Researcher: The target is a de novo designed protein with this sequence: TLQQDRSPDVINIHSLDEYHNIVSENILTVLWFWASDCGPCKEIEEPLKKMAEDFPNVVFAKVNAEENQKIVEKLNVKSLPTAIIAKGGKYLGHVVGADPDRLREKVQNIIANLEHHHHHH

The starting binder is a nanobody, numbered sequentially along its chain: QVQLVESGGGLVQAGGSLRLSCAASGITSDFGSVGWYRQAPGKERELVAGISAIFGNTYYADSVKGRFTISRDNAKNTVYLQMNSLKPEDTAVYYCAATSFFDPDDIYWGQGTQVTVSS

Predicted starting complex, target first:
């Protein structure tokens, strides 16, 4: 469900249809690929929630690799956890591994680049 | 509208080489993976080689390992298949295909390019 005590601002993707709907939106989205047997994935859950709070204009979504094997196969995700950053159906960047500082930095840089290209100075 | 345009096919002697190109706008942003398939007369279409548009890792069919190399050039939005040590058995129509990052159920196909390897 989308309502959980521990991750109210992080969307859980359970199917290809939900993936398609989230990825097609023209809003910056972080797709976080994880699995239940992935120890490092559990270490980043609280940092991910914190990032969702810190970046309210960014959609944070979790993609359970066990439930979404077709997505994992088609994107060729080989390591977990992996974050893919997208907007408007287009890939913008990624971070492999449980590295919340690098993910935050990548997200901040992408936001800055999008805002900079919007201004002509 | 995604369009894939193959080029580089032709007639070549056994032992020779060809380089196929697959051009499409948005390869680094619109696709999850890009691959080459081939279909010989009377046979089913088979995957030959693939490359993740995101991560860059590759896959090869056993029949072409060591002879074919898939690569990409992000500046040109182009994926290449370098085919070396060609054999008559490699004769087929070669198709570029890509999976959508946006909708992974979508597969986009090129028109195909003929490769003919004479003995």
């Amino acid at each position: 469900t989308l309502q959980q005590d521990r991750s109210p601002d992080v969307i859980n993707i359970h199917s290809l249809d939900e993936y398609h709907n989230i990825v097609s939106e023209n809003i910056l989205t972080v797709l976080w690929f994880w699995a239940s047997d992935c120890g490092p994935c559990k270490e980043i859950e609280e940092p991910l929630k914190k990032m969702a709070e810190d970046f309210p204009n960014v959609v944070f979504a979790k993609v359970n690799a066990e439930e979404n094997q077709k997505i994992v196969e088609k994107l060729n995700v080989k390591s977990l956890p992996t974050a893919i950053i997208a907007k408007g159906g287009k890939y913008l960047g990624h971070v492999v591994g449980a590295d919340p500082d690098r993910l935050r930095e990548k997200v901040q840089n992408i936001i800055a680049n999008l805002e900079h290209h919007h201004h002509h100075h | 509208q995604v369009q894939l345009v193959e080029s580089g096919g032709g007639l070549v002697q056994a032992g020779g080489s060809l380089r196929l190109s697959c051009a499409a706008s948005g390869i680094t942003s619109d696709f999850g993976s890009v691959g080459w398939y081939r279909q010989a007369p009377g046979k089913e279409r088979e995957l030959v080689a693939g490359i993740s548009a995101i991560f860059g890792n590759t896959y090869y069919a056993d029949s072409v390992k060591g002879r074919f190399t898939i690569s990409r050039d992000n500046a040109k939005n182009t994926v290449y298949l370098q085919m070396n040590s060609l054999k008559p058995e490699d004769t087929a129509v070669y198709y570029c295909a890509a999976t959508s990052f946006f909708d992974p159920d979508d597969i986009y196909w090129g028109q195909g390019t003929q490769v003919t390897v004479s003995s």

Modeller: Every structure and binding change here is a computational prediction, not an observation.

Researcher: Quick sanity check on the binder mutation G32->P: gain, loss, or wash?

Modeller: A predicted loss. G32, in CDR1, only grazes the target's K74 and L75. With proline, the complex cannot be placed reliably. A stiffer backbone may distort the loop, but that is an inference. The starting design remains the incumbent.

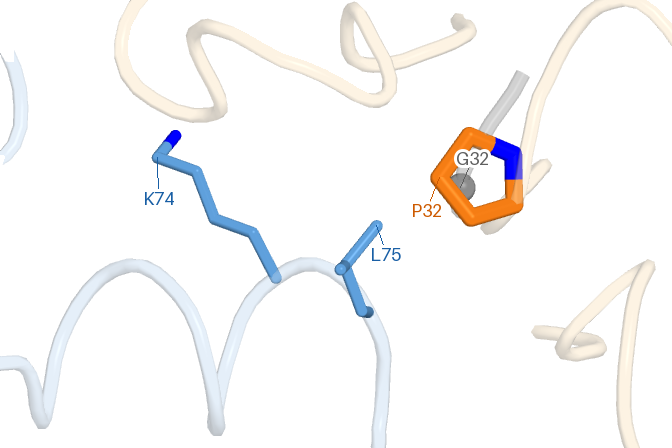
G32->P overlaid on the earlier pose near target K74 and L75, with the old side chain gray, the new one orange and target residues blue. Dashes in these pictures mark polar contacts in a single prediction; some don't hold up in repeat predictions, and the text doesn't count them.

Researcher: Should F101->G, D103->H and P104->Y together be avoided?

Modeller: Yes, predicted binding drops sharply. In CDR3, F101 nestles among target V23, L75, I84 and A86, while its backbone hydrogen-bonds to Y19. D103 touches target H20, and P104 rests against L16, Y19 and K74. No dependable pose emerges. Glycine would leave a hydrophobic pocket empty, though any of these mutations could contribute.

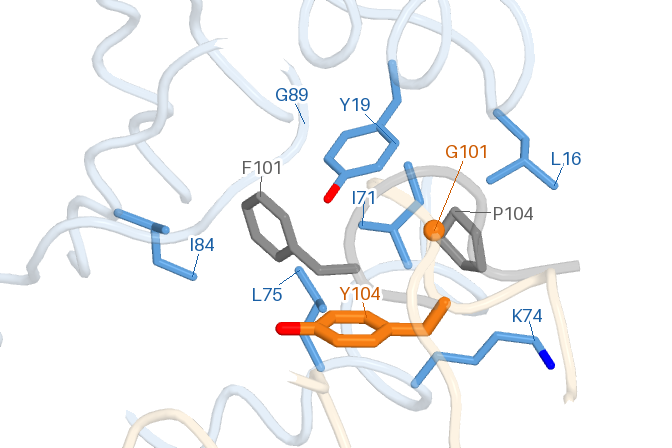
F101->G and P104->Y overlaid on the earlier pose, with target L16, Y19, K74, L75 and I84.

Researcher: State how S29->M, D103->N and P104->W alter the interaction with the target.

Modeller: The modelled interaction is diminished. S29, in CDR1, only brushes target K90 and Y91, while D103 and P104 lie against the target's helices. The new arrangement is uncertain. Tryptophan may be too large for the proline's place, but its effect is not isolated.

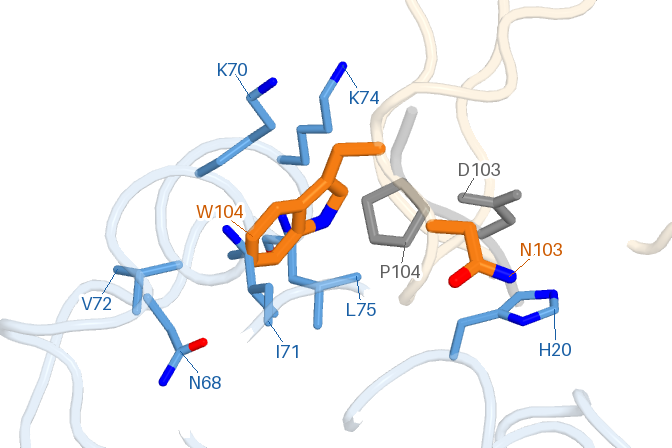
P104->W and D103->N overlaid on the earlier pose, with target H20, K70, K74 and L75.

Researcher: Quick check on S52->D: gain, loss, or wash?

Modeller: A computed loss. S52, in CDR2, sits against N76 in a target loop. Aspartate could in principle accept a hydrogen bond there, but this variant has no trustworthy pose, so contacts cannot explain the drop.

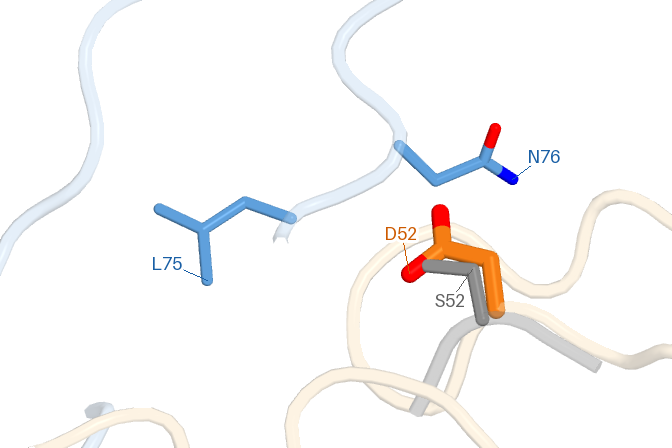
S52->D beside target L75 and N76.

Researcher: Should we avoid combining G32->E, S52->N and P104->Q?

Modeller: Yes, predicted binding falls steeply, and the geometry is unresolved. This puts a charge near target L75, changes the neighbor of N76, and replaces the ring lying against L16 and Y19 with a flexible polar chain. Those costs cannot be separated.

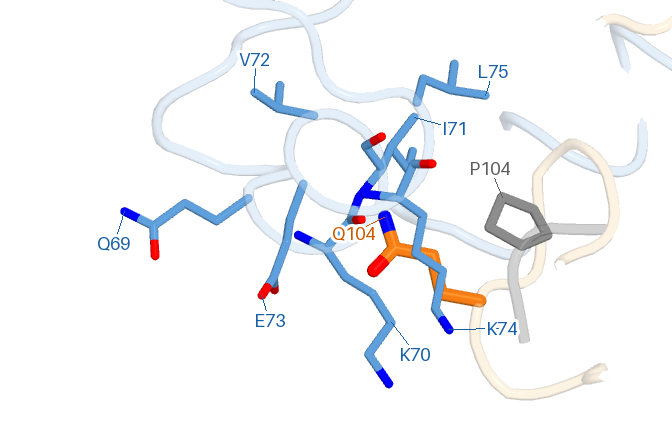
P104->Q overlaid on the earlier pose, with target K70, I71, K74 and L75.

Researcher: How does G32->I alter the interaction?

Modeller: It is predicted to weaken. Isoleucine offers nonpolar surface where glycine hardly reaches target K74 and L75, yet no convincing pose results and the cause is unclear. The incumbent is still the starting design.

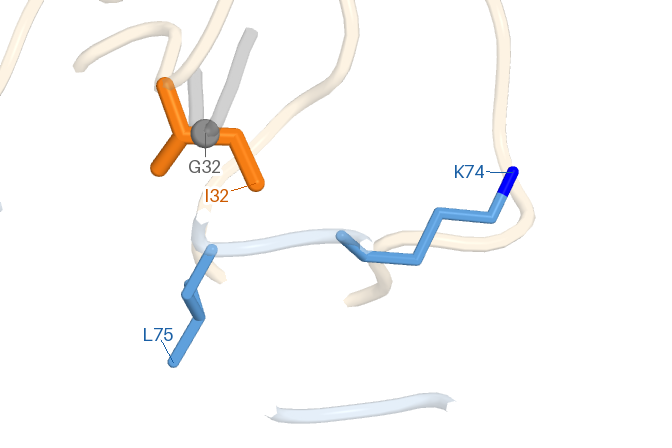
G32->I near target K74 and L75.

Researcher: D30->S, G32->I and S52->D together: gain, loss, or wash?

Modeller: A predicted gain, and all three enter the incumbent. In CDR1, D30 only skimmed target K90. S30 leans on K90 and Y91 and hydrogen-bonds to the backbones of G89 and Y91. I32 now presses against target L75, and D52 adds a hydrogen bond to N76. Elsewhere, binder F101 trades target K90 and Y91 for L31.

Researcher: How does that square with the earlier rounds?

Modeller: G32->I and S52->D each lose alone, so context matters. Serine may seat CDR1 against the target's strand and let the others fit, but D30->S never appears alone, so the credit belongs to the combination.

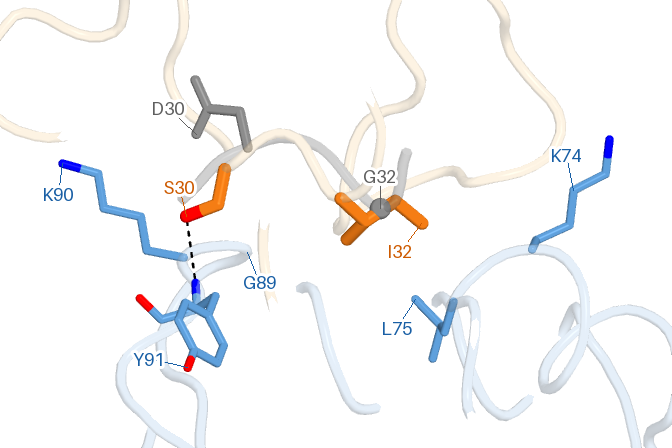
D30->S and G32->I, with target K74, L75, G89, K90 and Y91.

Researcher: Should F55->M, F101->W and F102->H be avoided as a set?

Modeller: Yes, computed binding drops heavily. F55, in CDR2, covers target V77, T82, I84 and H94, F101 fills its pocket, and F102 touches S24. The variant lacks a reliable pose. Reshaping both hydrophobic anchors at once plausibly spoils the fit, though no single mutation can be blamed.

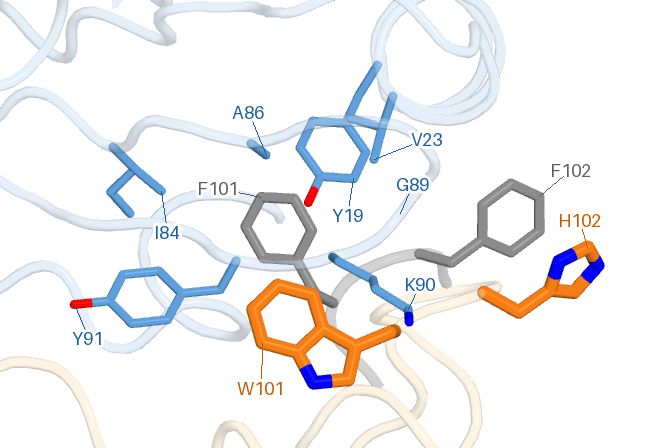
F101->W and F102->H overlaid on the earlier pose, with target Y19, V23, I84, A86 and Y91.

Researcher: State how I54->V alters the interaction.

Modeller: The predicted interaction is diminished. I54, in CDR2, lies against Y91 on a target strand. Valine keeps that contact and also touches H94, so the contacts do not explain the loss. The smaller side chain may simply bury less nonpolar surface.

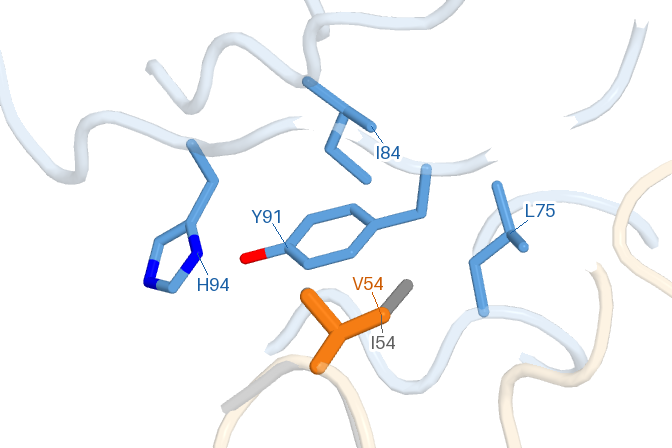
I54->V, with target L75, I84, Y91 and H94.

Researcher: Sanity check on T99->P: gain, loss, or wash?

Modeller: A modelled loss. Neither residue at this CDR3 position holds a lasting target contact, but CDR1 changes. Binder S29 and S30 lose their hydrogen bonds to target G89, although S29 gains one to Y91. Proline probably acts indirectly, by shifting how the loops sit.

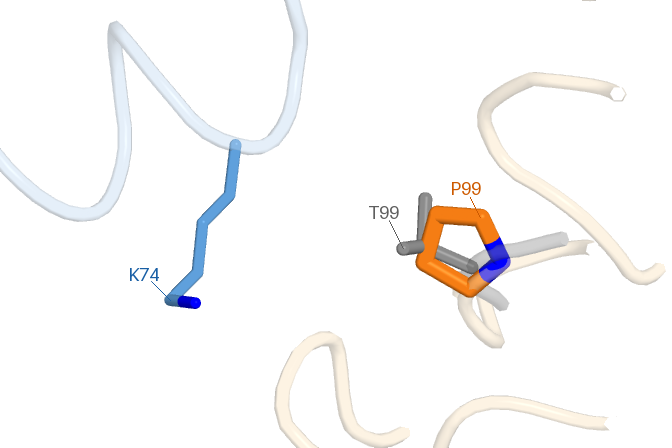
T99->P near target K74.

Researcher: Should D105->P be avoided?

Modeller: Yes, predicted binding drops severely. D105, in CDR3, forms a salt bridge with K70 on a target helix, and with proline the complex has no settled pose. Losing the charge, constraining the backbone, or both could be responsible.

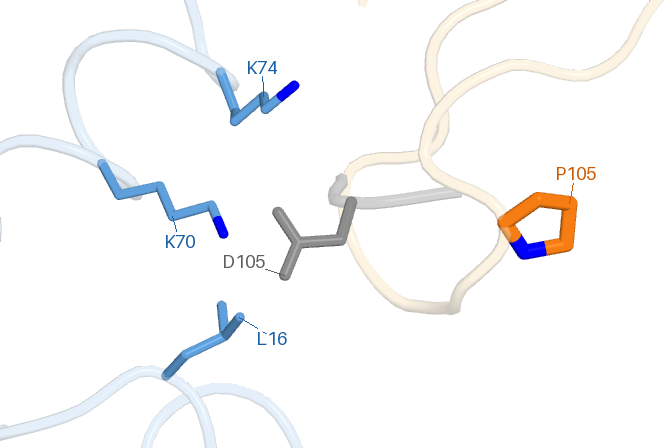
D105->P overlaid on the earlier pose, with target L16, K70 and K74.

Researcher: How does S33->N change the interaction?

Modeller: It is predicted to be enhanced. S33, in CDR1, has no persistent target contact. Asparagine hydrogen-bonds to target N76 and to the backbone of K74. Its longer amide side chain apparently reaches polar partners that serine cannot. N33 joins the incumbent.

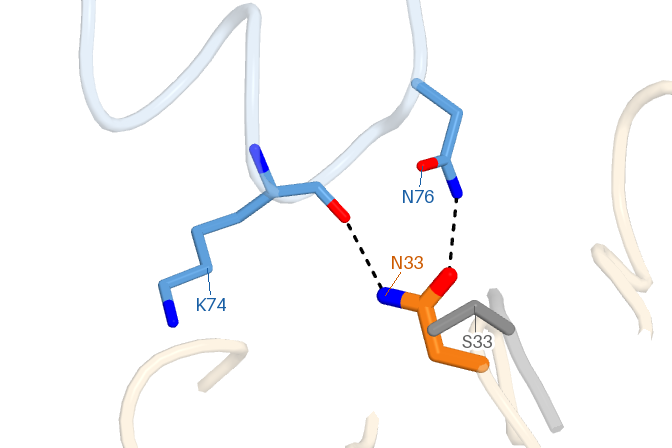
S33->N, with target K74 and N76.

Researcher: Quick check on F102->D: gain, loss, or wash?

Modeller: A computed gain, so D102 is carried forward. F102 touches only target S24. D102 instead lies against H20 and G89, and its backbone hydrogen-bonds to H20. Binder F101 regains target Y91 while giving up L31 and G89, and P104 regains L16. A small polar residue may let CDR3 settle better along the helix, and no salt bridge is evident.

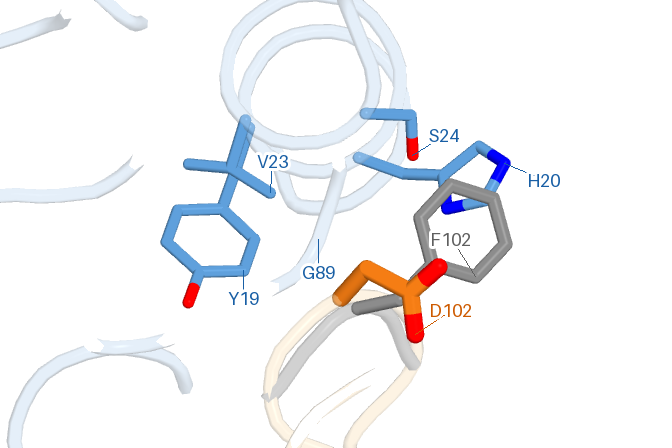
F102->D, with target Y19, H20, V23, S24 and G89.

Researcher: Should T28->Y, F101->W and D102->K together be avoided?

Modeller: Yes, modelled binding drops sharply. Position 28, in CDR1, stays at the fringe near target G88. W101 occupies the same pocket, adding target L31 and G89 but losing Y91. K102 touches S24 and gives up the bond to H20. In CDR2, D52 loses its hydrogen bond to target N76, and I54 loses I84. The larger residues may displace the binder, but their shares are unknown.

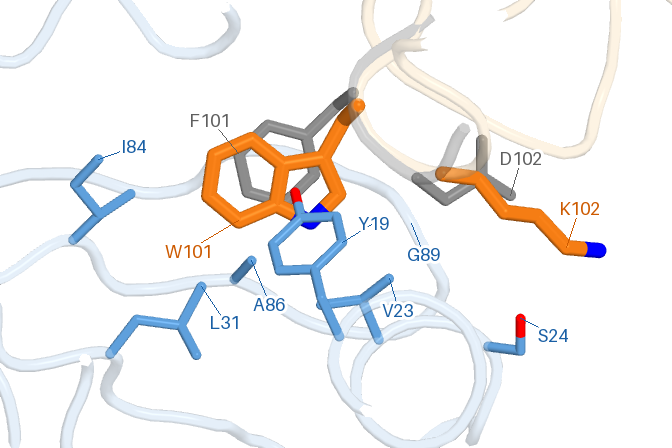
F101->W and D102->K, with target Y19, V23, S24, L31, I84 and A86.

Researcher: State how N33->S, D52->S and D102->F alter the interaction.

Modeller: The predicted interaction is greatly diminished, with no credible pose. These reversions change the residues that hydrogen-bond to target K74, N76 and H20. That fits the earlier gains from N33 and D102, and suggests S30 and I32 are insufficient by themselves.

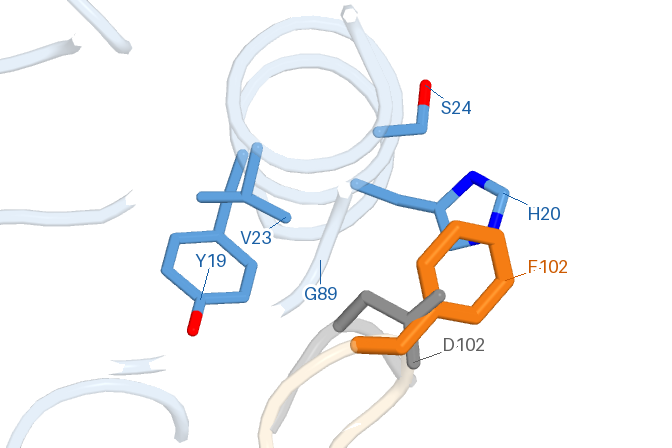
D102->F overlaid for comparison, with target Y19, H20, V23, S24 and G89.

Researcher: S29->T: gain, loss, or wash?

Modeller: A predicted wash. Both residues rest against target G89, and binder F101 picks up K90 without clear benefit. This edge of the interface seems to tolerate the extra methyl group. The incumbent keeps S29.

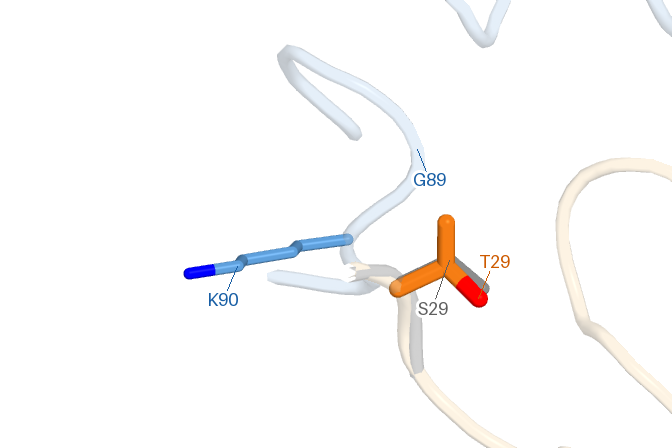
S29->T, with target G89 and K90.

Researcher: Should the combination of I54->L, F101->E and P104->I be avoided?

Modeller: Yes, computed binding falls a long way, and the pose becomes uncertain. I54 lies against target I84 and Y91, and P104 against L16, Y19 and K74. Putting glutamate into F101's hydrophobic pocket is a likely cost, but the accompanying mutations could matter too.

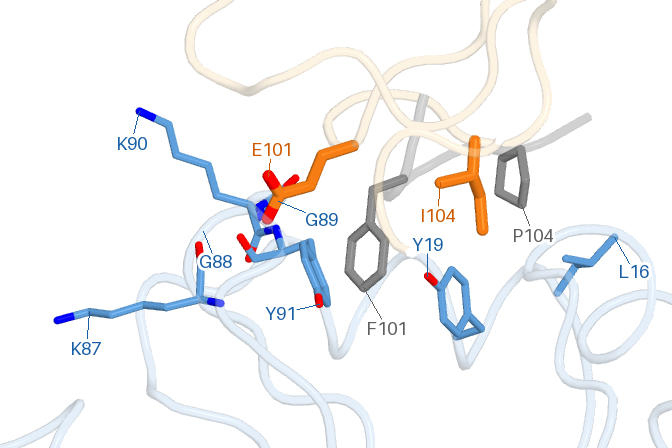
F101->E and P104->I overlaid on the earlier pose, with target L16, Y19, G89, K90 and Y91.

Researcher: Which design comes out best overall?

Modeller: The one carrying D30->S, G32->I, S33->N, S52->D and F102->D. Its predicted binding is far better than the starting design's, and its interface is modelled with confidence: QVQLVESGGGLVQAGGSLRLSCAASGITSSFINVGWYRQAPGKERELVAGIDAIFGNTYYADSVKGRFTISRDNAKNTVYLQMNSLKPEDTAVYYCAATSFDDPDDIYWGQGTQVTVSS

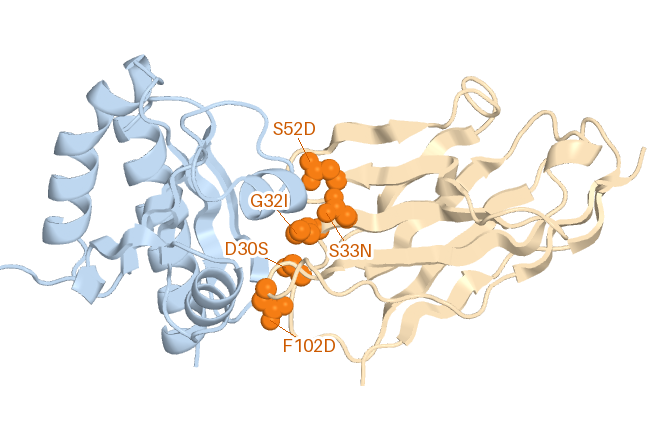
The final complex, with the target pale blue, the binder pale orange and side chains that differ from the start as orange spheres.

Researcher: What does this target want from a binder?

Modeller: The predictions favor a hydrophobic core. Binder F101 sits among target V23, L75, I84, A86 and Y91, and F55 covers V77, T82, H94 and V96. I54 meets I84 and Y91, I32 meets L75, and P104 lies against L16 and Y19. Every variant replacing F55, F101 or P104 fares worse, although always alongside other mutations.

Around that core, they favor compact polar residues. Binder S30 bonds to the target backbone at G89 and Y91, N33 and D52 bond to N76, D102 lies against H20, and acidic D105 pairs with K70 and K74. S30, I32 and D52 are best kept together, since their gain appears only as a set.

They argue against proline at binder positions 32, 99 and 105, against shrinking I54 to valine, and against returning to phenylalanine at 102. More tentatively, they disfavor emptying, charging or enlarging the side chain at 101, and putting bulky or polar residues at 104.